Student: A loop tyrosine, with an aspartate close by on either side, marks this site on a haloacid dehalogenase-like hydrolase from Rubrobacteraceae.

The target is: MNVFFDIQGTLVCGGRARPHVREVFETLTREGHRVYLWSSGGRAYANSAAALLGVEDLVLECFSKSSYLPVSVDFVVDDYPDLVAMHGGHTVPFFDGDPEDDGLLAALDAVRKAAANGYSPDG

The starting nanobody is: EVQLVESGGGLVQPGGSLTLSCAASGFTVSDAMMAWYRQAPGKKRELVAYIVIDGGTSYMKSVKGRFTISRDNAKNSVYLQMNSLRAEDTAVYYCAARFFGSPEDYWGQGTLVTVSS

This is the structural model for those sequences.
Amino acid sequence: MNVFFDIQGTLVCGGRARPHVREVFETLTREGHRVYLWSSGGRAYANSAAALLGVEDLVLECFSKSSYLPVSVDFVVDDYPDLVAMHGGHTVPFFDGDPEDDGLLAALDAVRKAAANGYSPDG
Amino acid sequence: EVQLVESGGGLVQPGGSLTLSCAASGFTVSDAMMAWYRQAPGKKRELVAYIVIDGGTSYMKSVKGRFTISRDNAKNSVYLQMNSLRAEDTAVYYCAARFFGSPEDYWGQGTLVTVSS
């Protein structure tokens, strides 16, 4: 699946990274998913965040939040529940900087469940 | 003080068109994610369309191709052009703003759109 991550409130709080960003992105990539970032702050902000998080090697492309992207938005990880309801995916709690936060591990489990129950020509 | 004021609602026949306007004050509309929500009687409020800071737009599936969100920075306003209106589009429409990095939304008071023969 093409998995899209929001940044502010999802992956970062201020300048602090949410725990497990790189681990989750590595795991998703290893399991055959494609990882993208997108932001209401635009493509340039999303590119800068990928560099700051040290995950540029794992993120295929950064986008602005839009319906008119060159790739399908299959699964969204975001702290904004209404946006997740619009696109499909998993809502994480807003990241408040807690160094013991495990919200991204829950998002990984949600992607795995969707993949197990998602696209299958044999049912 | 952040304020959002919707206008342009009314009664329209199926297949008709309306333009909703949202005049913002207390902030610049290009500094926020701006959205239109709607709430029909007895239903949950739902996100209809949004425009993000760099101008990217997105729509709920049932309105894509019929509705267009736009922003006019000179008038500090956001619009929802609604074409090919259907009875199921009848709702109170709300303008909302969400600032980058904030979990909180700001809301207008709403404008009623009624699509009826």
């Amino acid at each position: 699946m093409n998995v899209f991550f929001d940044i502010q409130g999802t992956l970062v709080c201020g300048g602090r990274a949410r725990p497990h960003v790189r681990e989750v992105f590595e795991t998703l990539t290893r399991e055959g998913h494609r990882v993208y970032l997108w932001s209401s702050g635009g493509r340039a902000y999303a590119n800068s965040a990928a560099a700051l998080l040290g995950v540029e090697d794992l993120v295929l492309e950064c986008f602005s939040k839009s319906s008119y992207l060159p790739v399908s938005v299959d699964f969204v990880v975001d702290d904004y529940p209404d946006l997740v309801a619009m696109h499909g995916g998993h809502t994480v709690p807003f990241f408040d900087g807690d160094p013991e936060d495990d919200g991204l591990l829950a998002a990984l489990d949600a992607v795995r469940k969707a993949a197990a129950n998602g696209y299958s020509p044999d049912g | 003080e952040v304020q959002l004021v919707e206008s342009g609602g009314g009664l329209v026949q199926p297949g008709g068109s309306l333009t909703l306007s949202c005049a913002a004050s207390g902030f610049t509309v290009s500094d926020a994610m701006m959205a239109w929500y709607r709430q029909a009687p007895g239903k949950k409020r739902e996100l209809v369309a949004y425009i993000v800071i760099d101008g990217g737009t997105s729509y709920m599936k049932s309105v894509k191709g019929r509705f267009t969100i736009s922003r006019d920075n000179a008038k500090n306003s956001v619009y929802l052009q609604m074409n090919s209106l259907r009875a199921e589009d009848t709702a109170v429409y709300y303008c909302a703003a969400r600032f980058f990095g904030s979990p909180e939304d700001y809301w207008g008071q709403g404008t009623l759109v009624t699509v009826s023969s």

How do they meet?

Tutor: Every structure and binding effect here is inferred by computation, not observed in an experiment. That tyrosine, target Y80, meets binder M33, Y37 and R98. The binder's CDR2 loop runs along target S40 and S64 to Y68, while CDR3 reaches Q8, Y45 and F94. Each candidate is built on, and compared with, the best design so far, called the template.

Student: What do the binder mutations T28S, G101Y and D105P do together?

Tutor: T28 has no stable contact, G101 grazes target Q8 and F94, and D105 grazes Y80. The candidate scores below the template. None of the new residues holds a contact, and binder Y59 leaves target Y68. Proline may distort CDR3, but no mutation can be singled out.

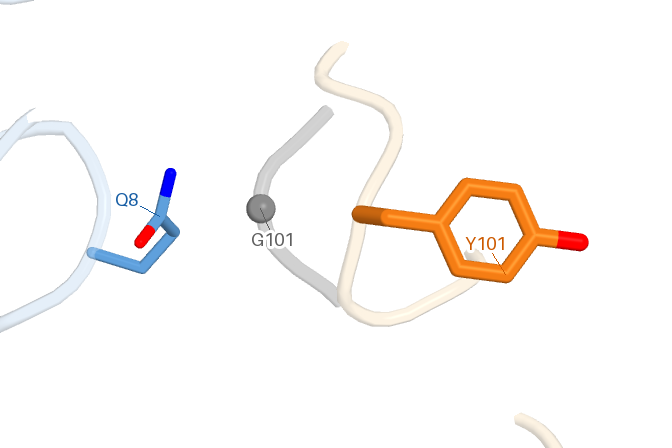
G101Y near target Q8, with the old residue gray, the new one orange and the target blue. The close-ups each come from a single predicted structure, whose polar contacts are dashed; the description keeps to bonds found in a majority of the models.

Student: What about M33W, in CDR1?

Tutor: M33 lies against target S40 and Y80. Tryptophan is predicted to bind far worse. The binder has no reliable placement, so crowding by the large ring is only a guess.

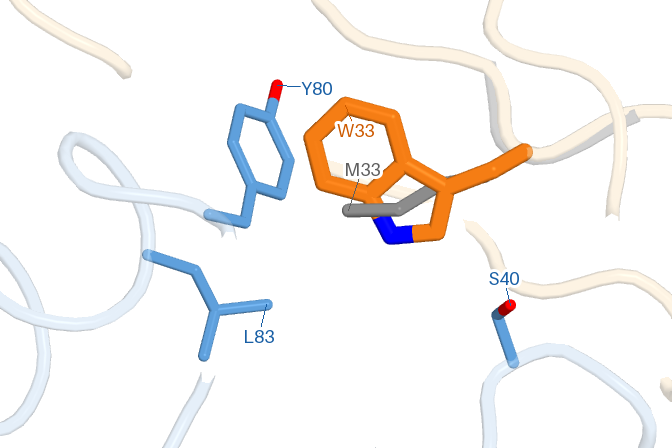
M33W laid onto the template's pose, with target S40, Y80 and L83.

Student: And V52D, in CDR2?

Tutor: V52 rests on target S40. This mutation is expected to reduce affinity sharply. The complex is too uncertain to read, though burying a charge where valine sits would probably be costly.

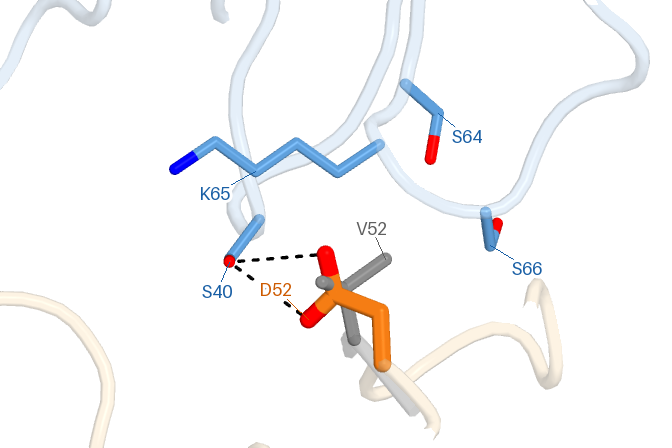
V52D with target S40, S64, K65 and S66.

Student: How does M33I fare?

Tutor: It replaces the methionine touching target S40 and Y80, and is inferior by the score. Isoleucine keeps S40, which binder F100 now also meets, but loses Y80. Branching next to the backbone may leave it badly shaped to reach that ring.

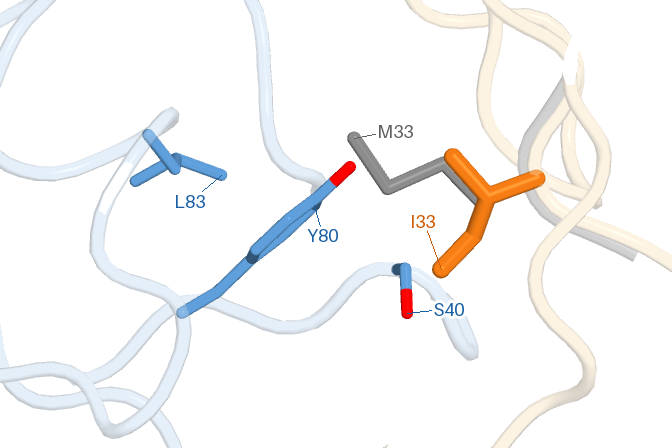
M33I with target S40, Y80 and L83.

Student: What happens with Y50S?

Tutor: Y50, in CDR2, nestles against target K65, L83 and M86 and hydrogen-bonds to H87. Serine is predicted to diminish binding greatly, and no dependable pose emerges. It is presumably too small to span those residues.

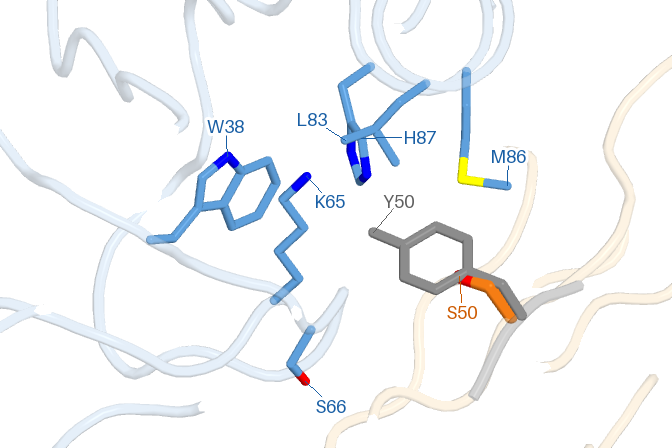
Y50S with target K65, L83, M86 and H87.

Student: Suppose V52L, S58Y and R98Y come together.

Tutor: V52 touches target S40, S58 touches S66 and hydrogen-bonds to S67, and R98 lies on Y80 while forming a salt bridge with D79. The candidate scores far below the template, with no trustworthy arrangement. Added bulk in CDR2 or the lost charge in CDR3 could each be responsible.

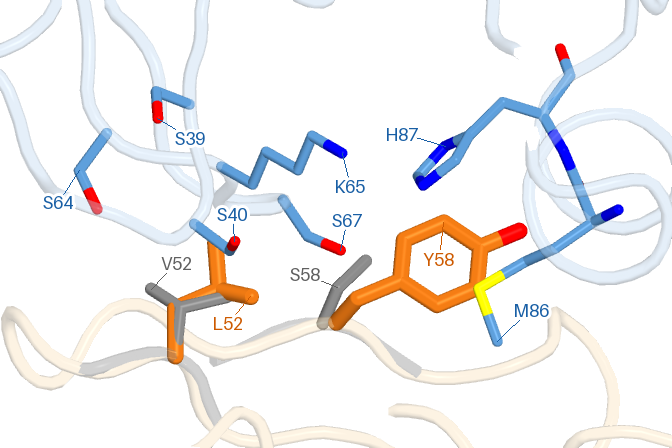
S58Y and V52L laid onto the template's pose, with target S40, K65, S67 and H87.

Student: And S58A alone?

Tutor: That removes the hydroxyl from the serine that touches target S66 and bonds to S67. It is expected to enhance affinity greatly, and this candidate becomes the template. Alanine sits against both serines, and framework L47 of the binder gains target L83. A hydroxyl must shed water to enter an interface, so its hydrogen bond may be worth less than a snug methyl group.

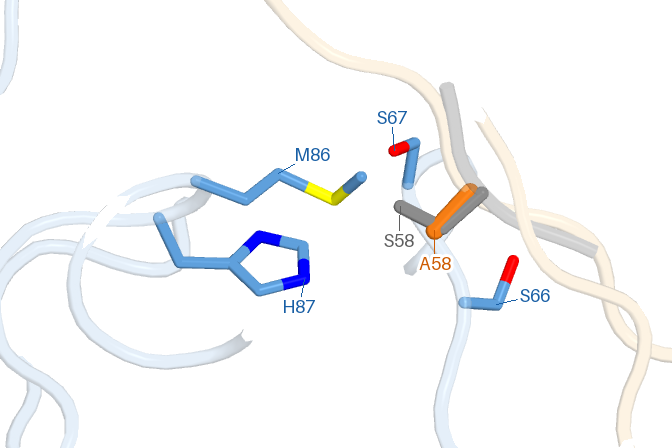
S58A with target S66, S67, M86 and H87.

Student: With A58 in place, what does Y50N do?

Tutor: It takes away the tyrosine linking target K65 to the helical residues L83, M86 and H87. The candidate is far inferior by the score, and its placement is unresolved. Asparagine can hydrogen-bond, but likely lacks the ring's reach and surface.

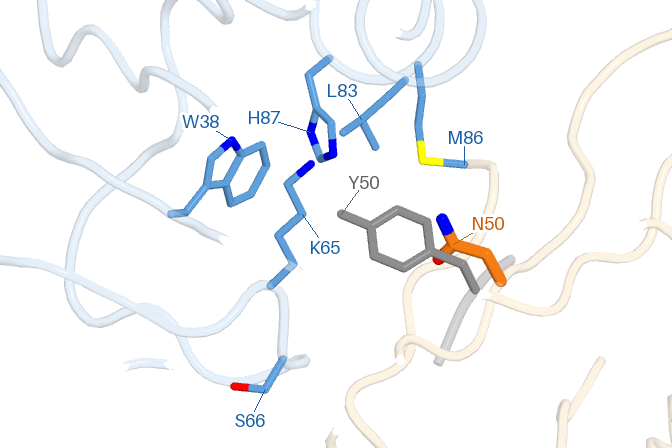
Y50N with target K65, L83, M86 and H87.

Student: What about G101Y by itself?

Tutor: Here G101 only brushes target Q8. Predicted binding is about unchanged, so the template stays. Tyrosine settles against Q8 and binder F100 gains target S40, yet these added contacts bring no evident benefit.

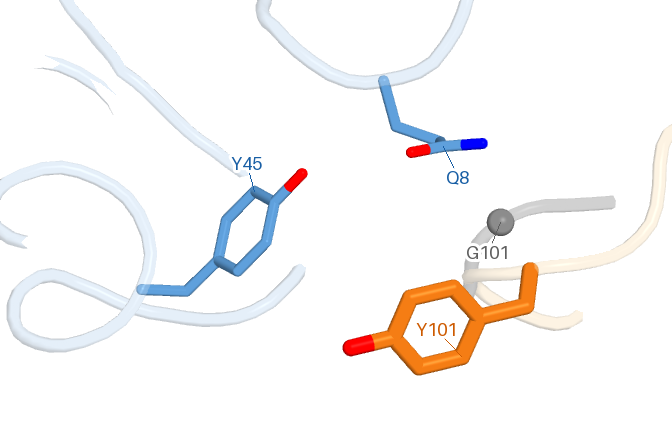
G101Y with target Q8 and Y45.

Student: How do I53L, D54I and Y59N work out?

Tutor: All lie in CDR2. I53 shares a backbone hydrogen bond with target S40, D54 bonds to S64, and Y59 leans on Y68 while its backbone bonds to S67. The candidate is predicted to bind far worse. Both backbone bonds survive, and L53 adds packing on S40. I54 touches G42 and S64 without the hydrogen bond, while N59 trades ring packing for a hydrogen bond to Y68. Either exchange might be costly, but their effects are not separated.

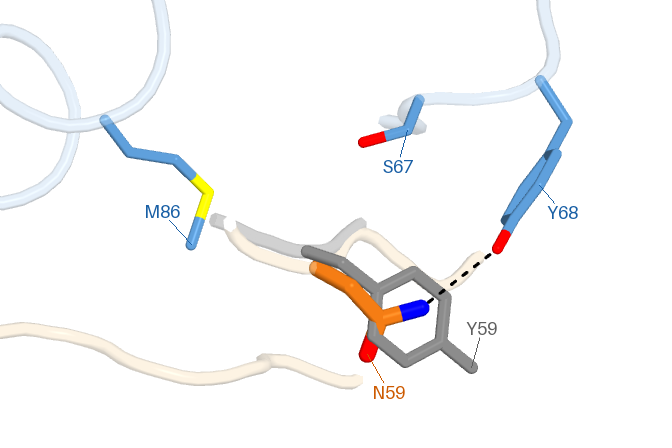
Y59N with target S67, Y68 and M86.

Student: What does V52S give?

Tutor: It replaces the valine on target S40 and is expected to reduce affinity. Serine keeps S40 and hydrogen-bonds to the backbone of K65, while binder I53 and D54 gain target G41 and G42, respectively. The contacts do not explain the decline.

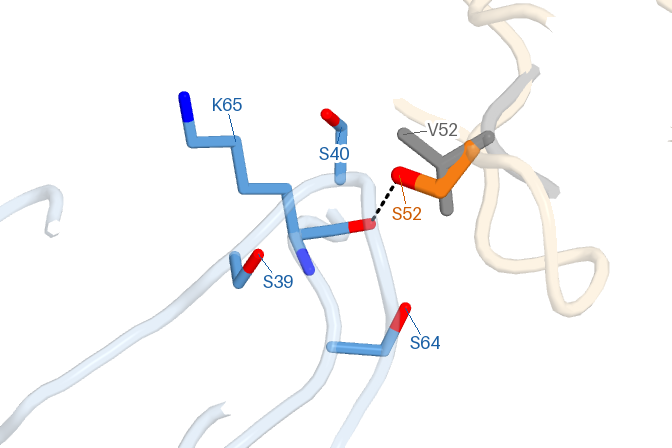
V52S with target S39, S40, S64 and K65.

Student: And E104D?

Tutor: E104, in CDR3, makes no lasting contact with the target. The candidate scores about level with the template and is not kept. Aspartate makes none either and preserves the charge, which probably explains the tie.

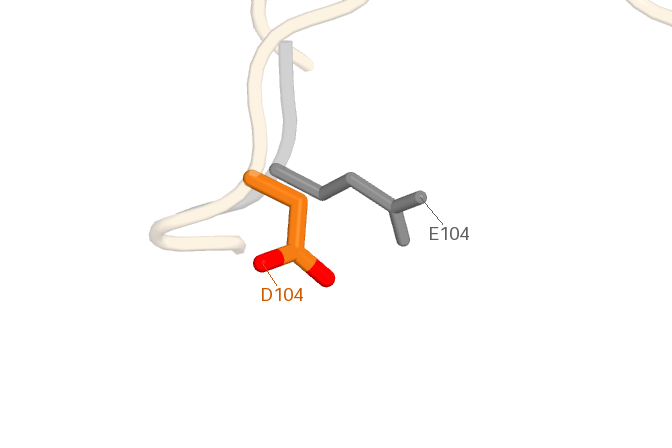
E104D, with no target residue near enough to draw.

Student: What if I53L, G101Y and D105R are combined?

Tutor: I53 has its backbone bond to target S40, while G101 and D105 just skim Q8 and Y80. The combination is predicted to boost binding, and all three enter the template. L53 keeps the bond and packs against S40, Y101 meets Q8, and R105 lies on Y80 with a salt bridge to D82. Binder M33 loses target S40. Replacing a negative charge with a positive one beside D82 is a plausible reason, though no candidate isolates it.

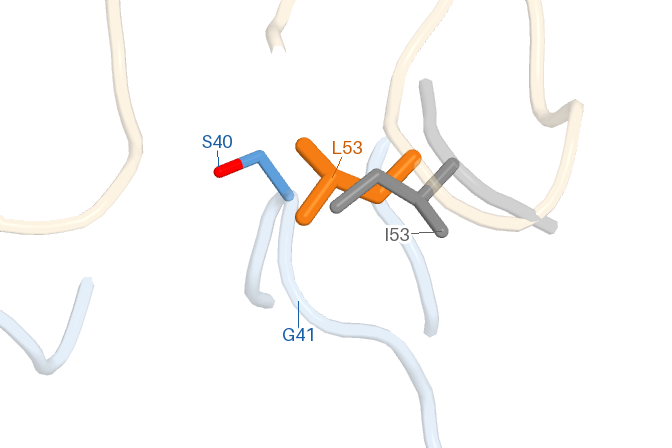
I53L with target S40 and G41.

Student: How does Y50S behave on this template?

Tutor: Y50 now packs against target K65, L83, M86 and H87, still hydrogen-bonding to the histidine. Serine again scores far below tyrosine. It holds no target contact, and binder A58 loses S67, although M33 gains L83. Removing the ring seems to loosen the neighboring fit too.

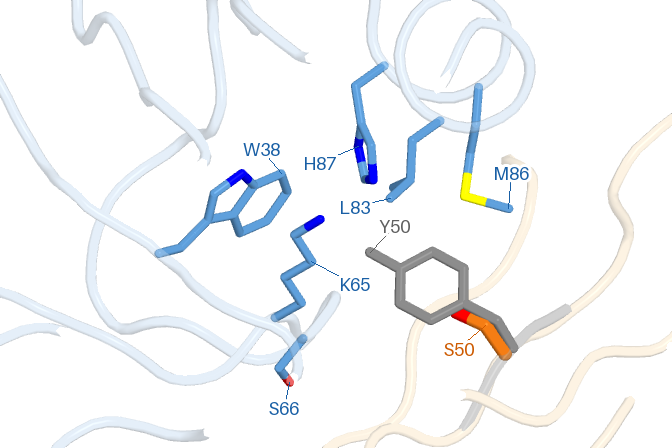
Y50S with target W38, K65, L83, M86 and H87.

Student: And V52S in this setting?

Tutor: V52 still rests on target S40. This time expected affinity is about the same, and the template keeps valine. Serine retains S40, and binder D54 gains target G42. The cost of a small polar residue here apparently depends on the surrounding sequence.

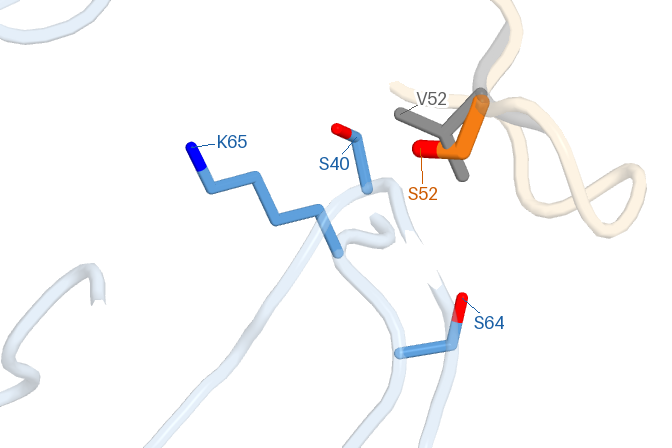
V52S with target S40, S64 and K65.

Student: What about Y50Q?

Tutor: The ring between target K65, L83, M86 and H87 gives way to a flexible amide. That is predicted to diminish binding severely. Glutamine only grazes Y80 and L83. Binder M33 and F100 gain target S40, but M33 loses Y80 and A58 loses S67. Even this longer polar side chain seems unable to fill the ring's space.

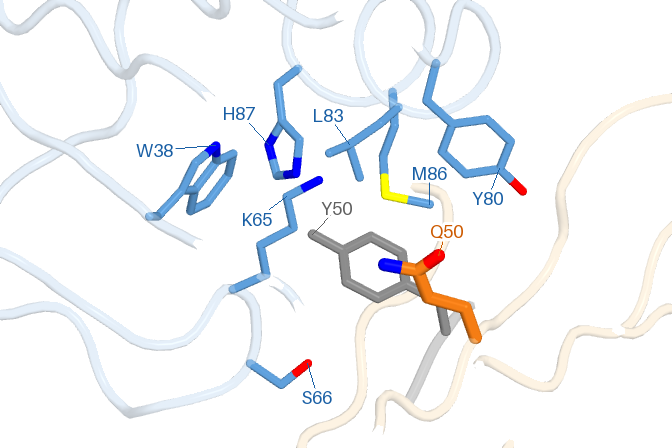
Y50Q with target K65, Y80, L83, M86 and H87.

Student: What does V52L do alone?

Tutor: It lengthens the side chain on target S40 by one carbon, and the candidate is far inferior by the score. Leucine touches S40, S64 and K65, but binder L53 loses both its backbone bond and its packing with S40, and Y50 loses packing on H87. The bulk likely wedges CDR2 away from the target.

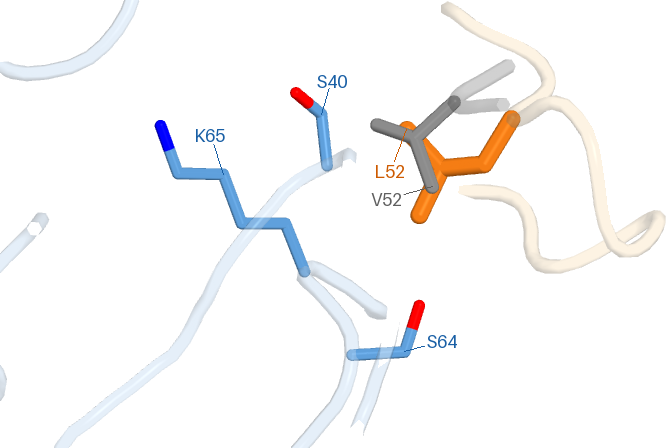
V52L with target S40, S64 and K65.

Student: And M33L?

Tutor: In this template, M33 lies against target Y80. Leucine is superior by the score and is carried forward. It keeps that same partner, so the contacts alone do not explain the gain. Perhaps it has less flexibility to lose than methionine, while reaching the ring that isoleucine misses in the starting design.

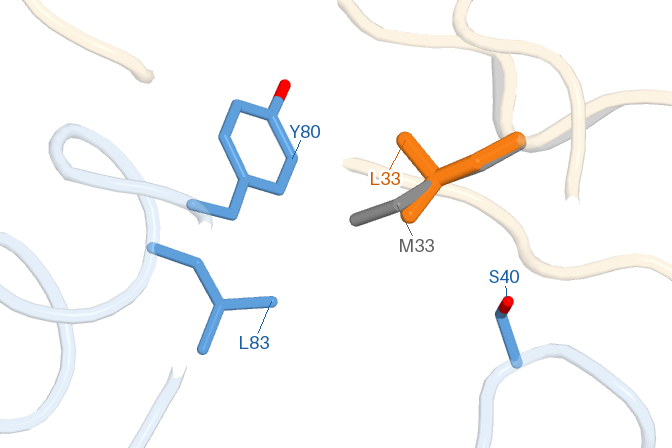
M33L with target S40, Y80 and L83.

Student: Which design is best overall?

Tutor: The one carrying M33L, I53L, S58A, G101Y and D105R. It is predicted to bind far better than the start, and its interface is modelled with confidence.

Its sequence is: EVQLVESGGGLVQPGGSLTLSCAASGFTVSDALMAWYRQAPGKKRELVAYIVLDGGTAYMKSVKGRFTISRDNAKNSVYLQMNSLRAEDTAVYYCAARFFYSPERYWGQGTLVTVSS

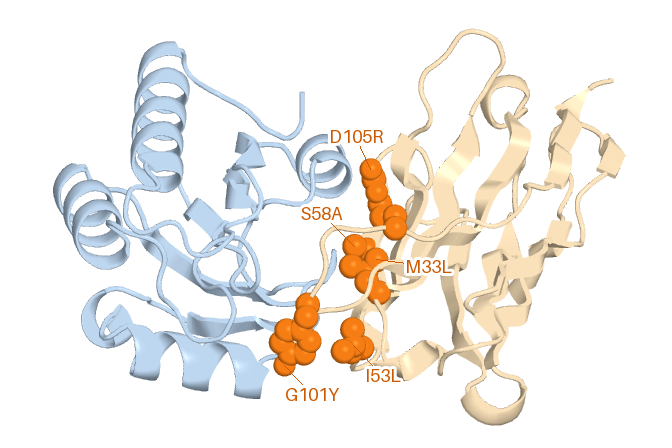
The final complex, with the target pale blue, the binder pale orange and side chains that differ from the start as orange spheres.

Student: So what does this target want from a binder?

Tutor: Around target Y80, the predictions favor leucine at binder position 33, within a design where Y37 hydrogen-bonds to Y80 and D82, and R98 and R105 pair with D79 and D82. Neither arginine is tested alone. Against the target's L83, M86 and H87, they strongly favor keeping tyrosine at binder position 50.

Along the rest of CDR2, they favor a close fit that preserves the backbone bonds to target S40 and S67: compact, uncharged valine at binder position 52 and little alanine at 58. D54 and Y59 seem worth keeping, though that evidence comes from combined mutations.

They disfavor tryptophan or isoleucine at 33, smaller polar residues at 50, and aspartate or leucine at 52. Additional contacts alone do not promise better predicted binding, especially when the side chain making them displaces its neighbors.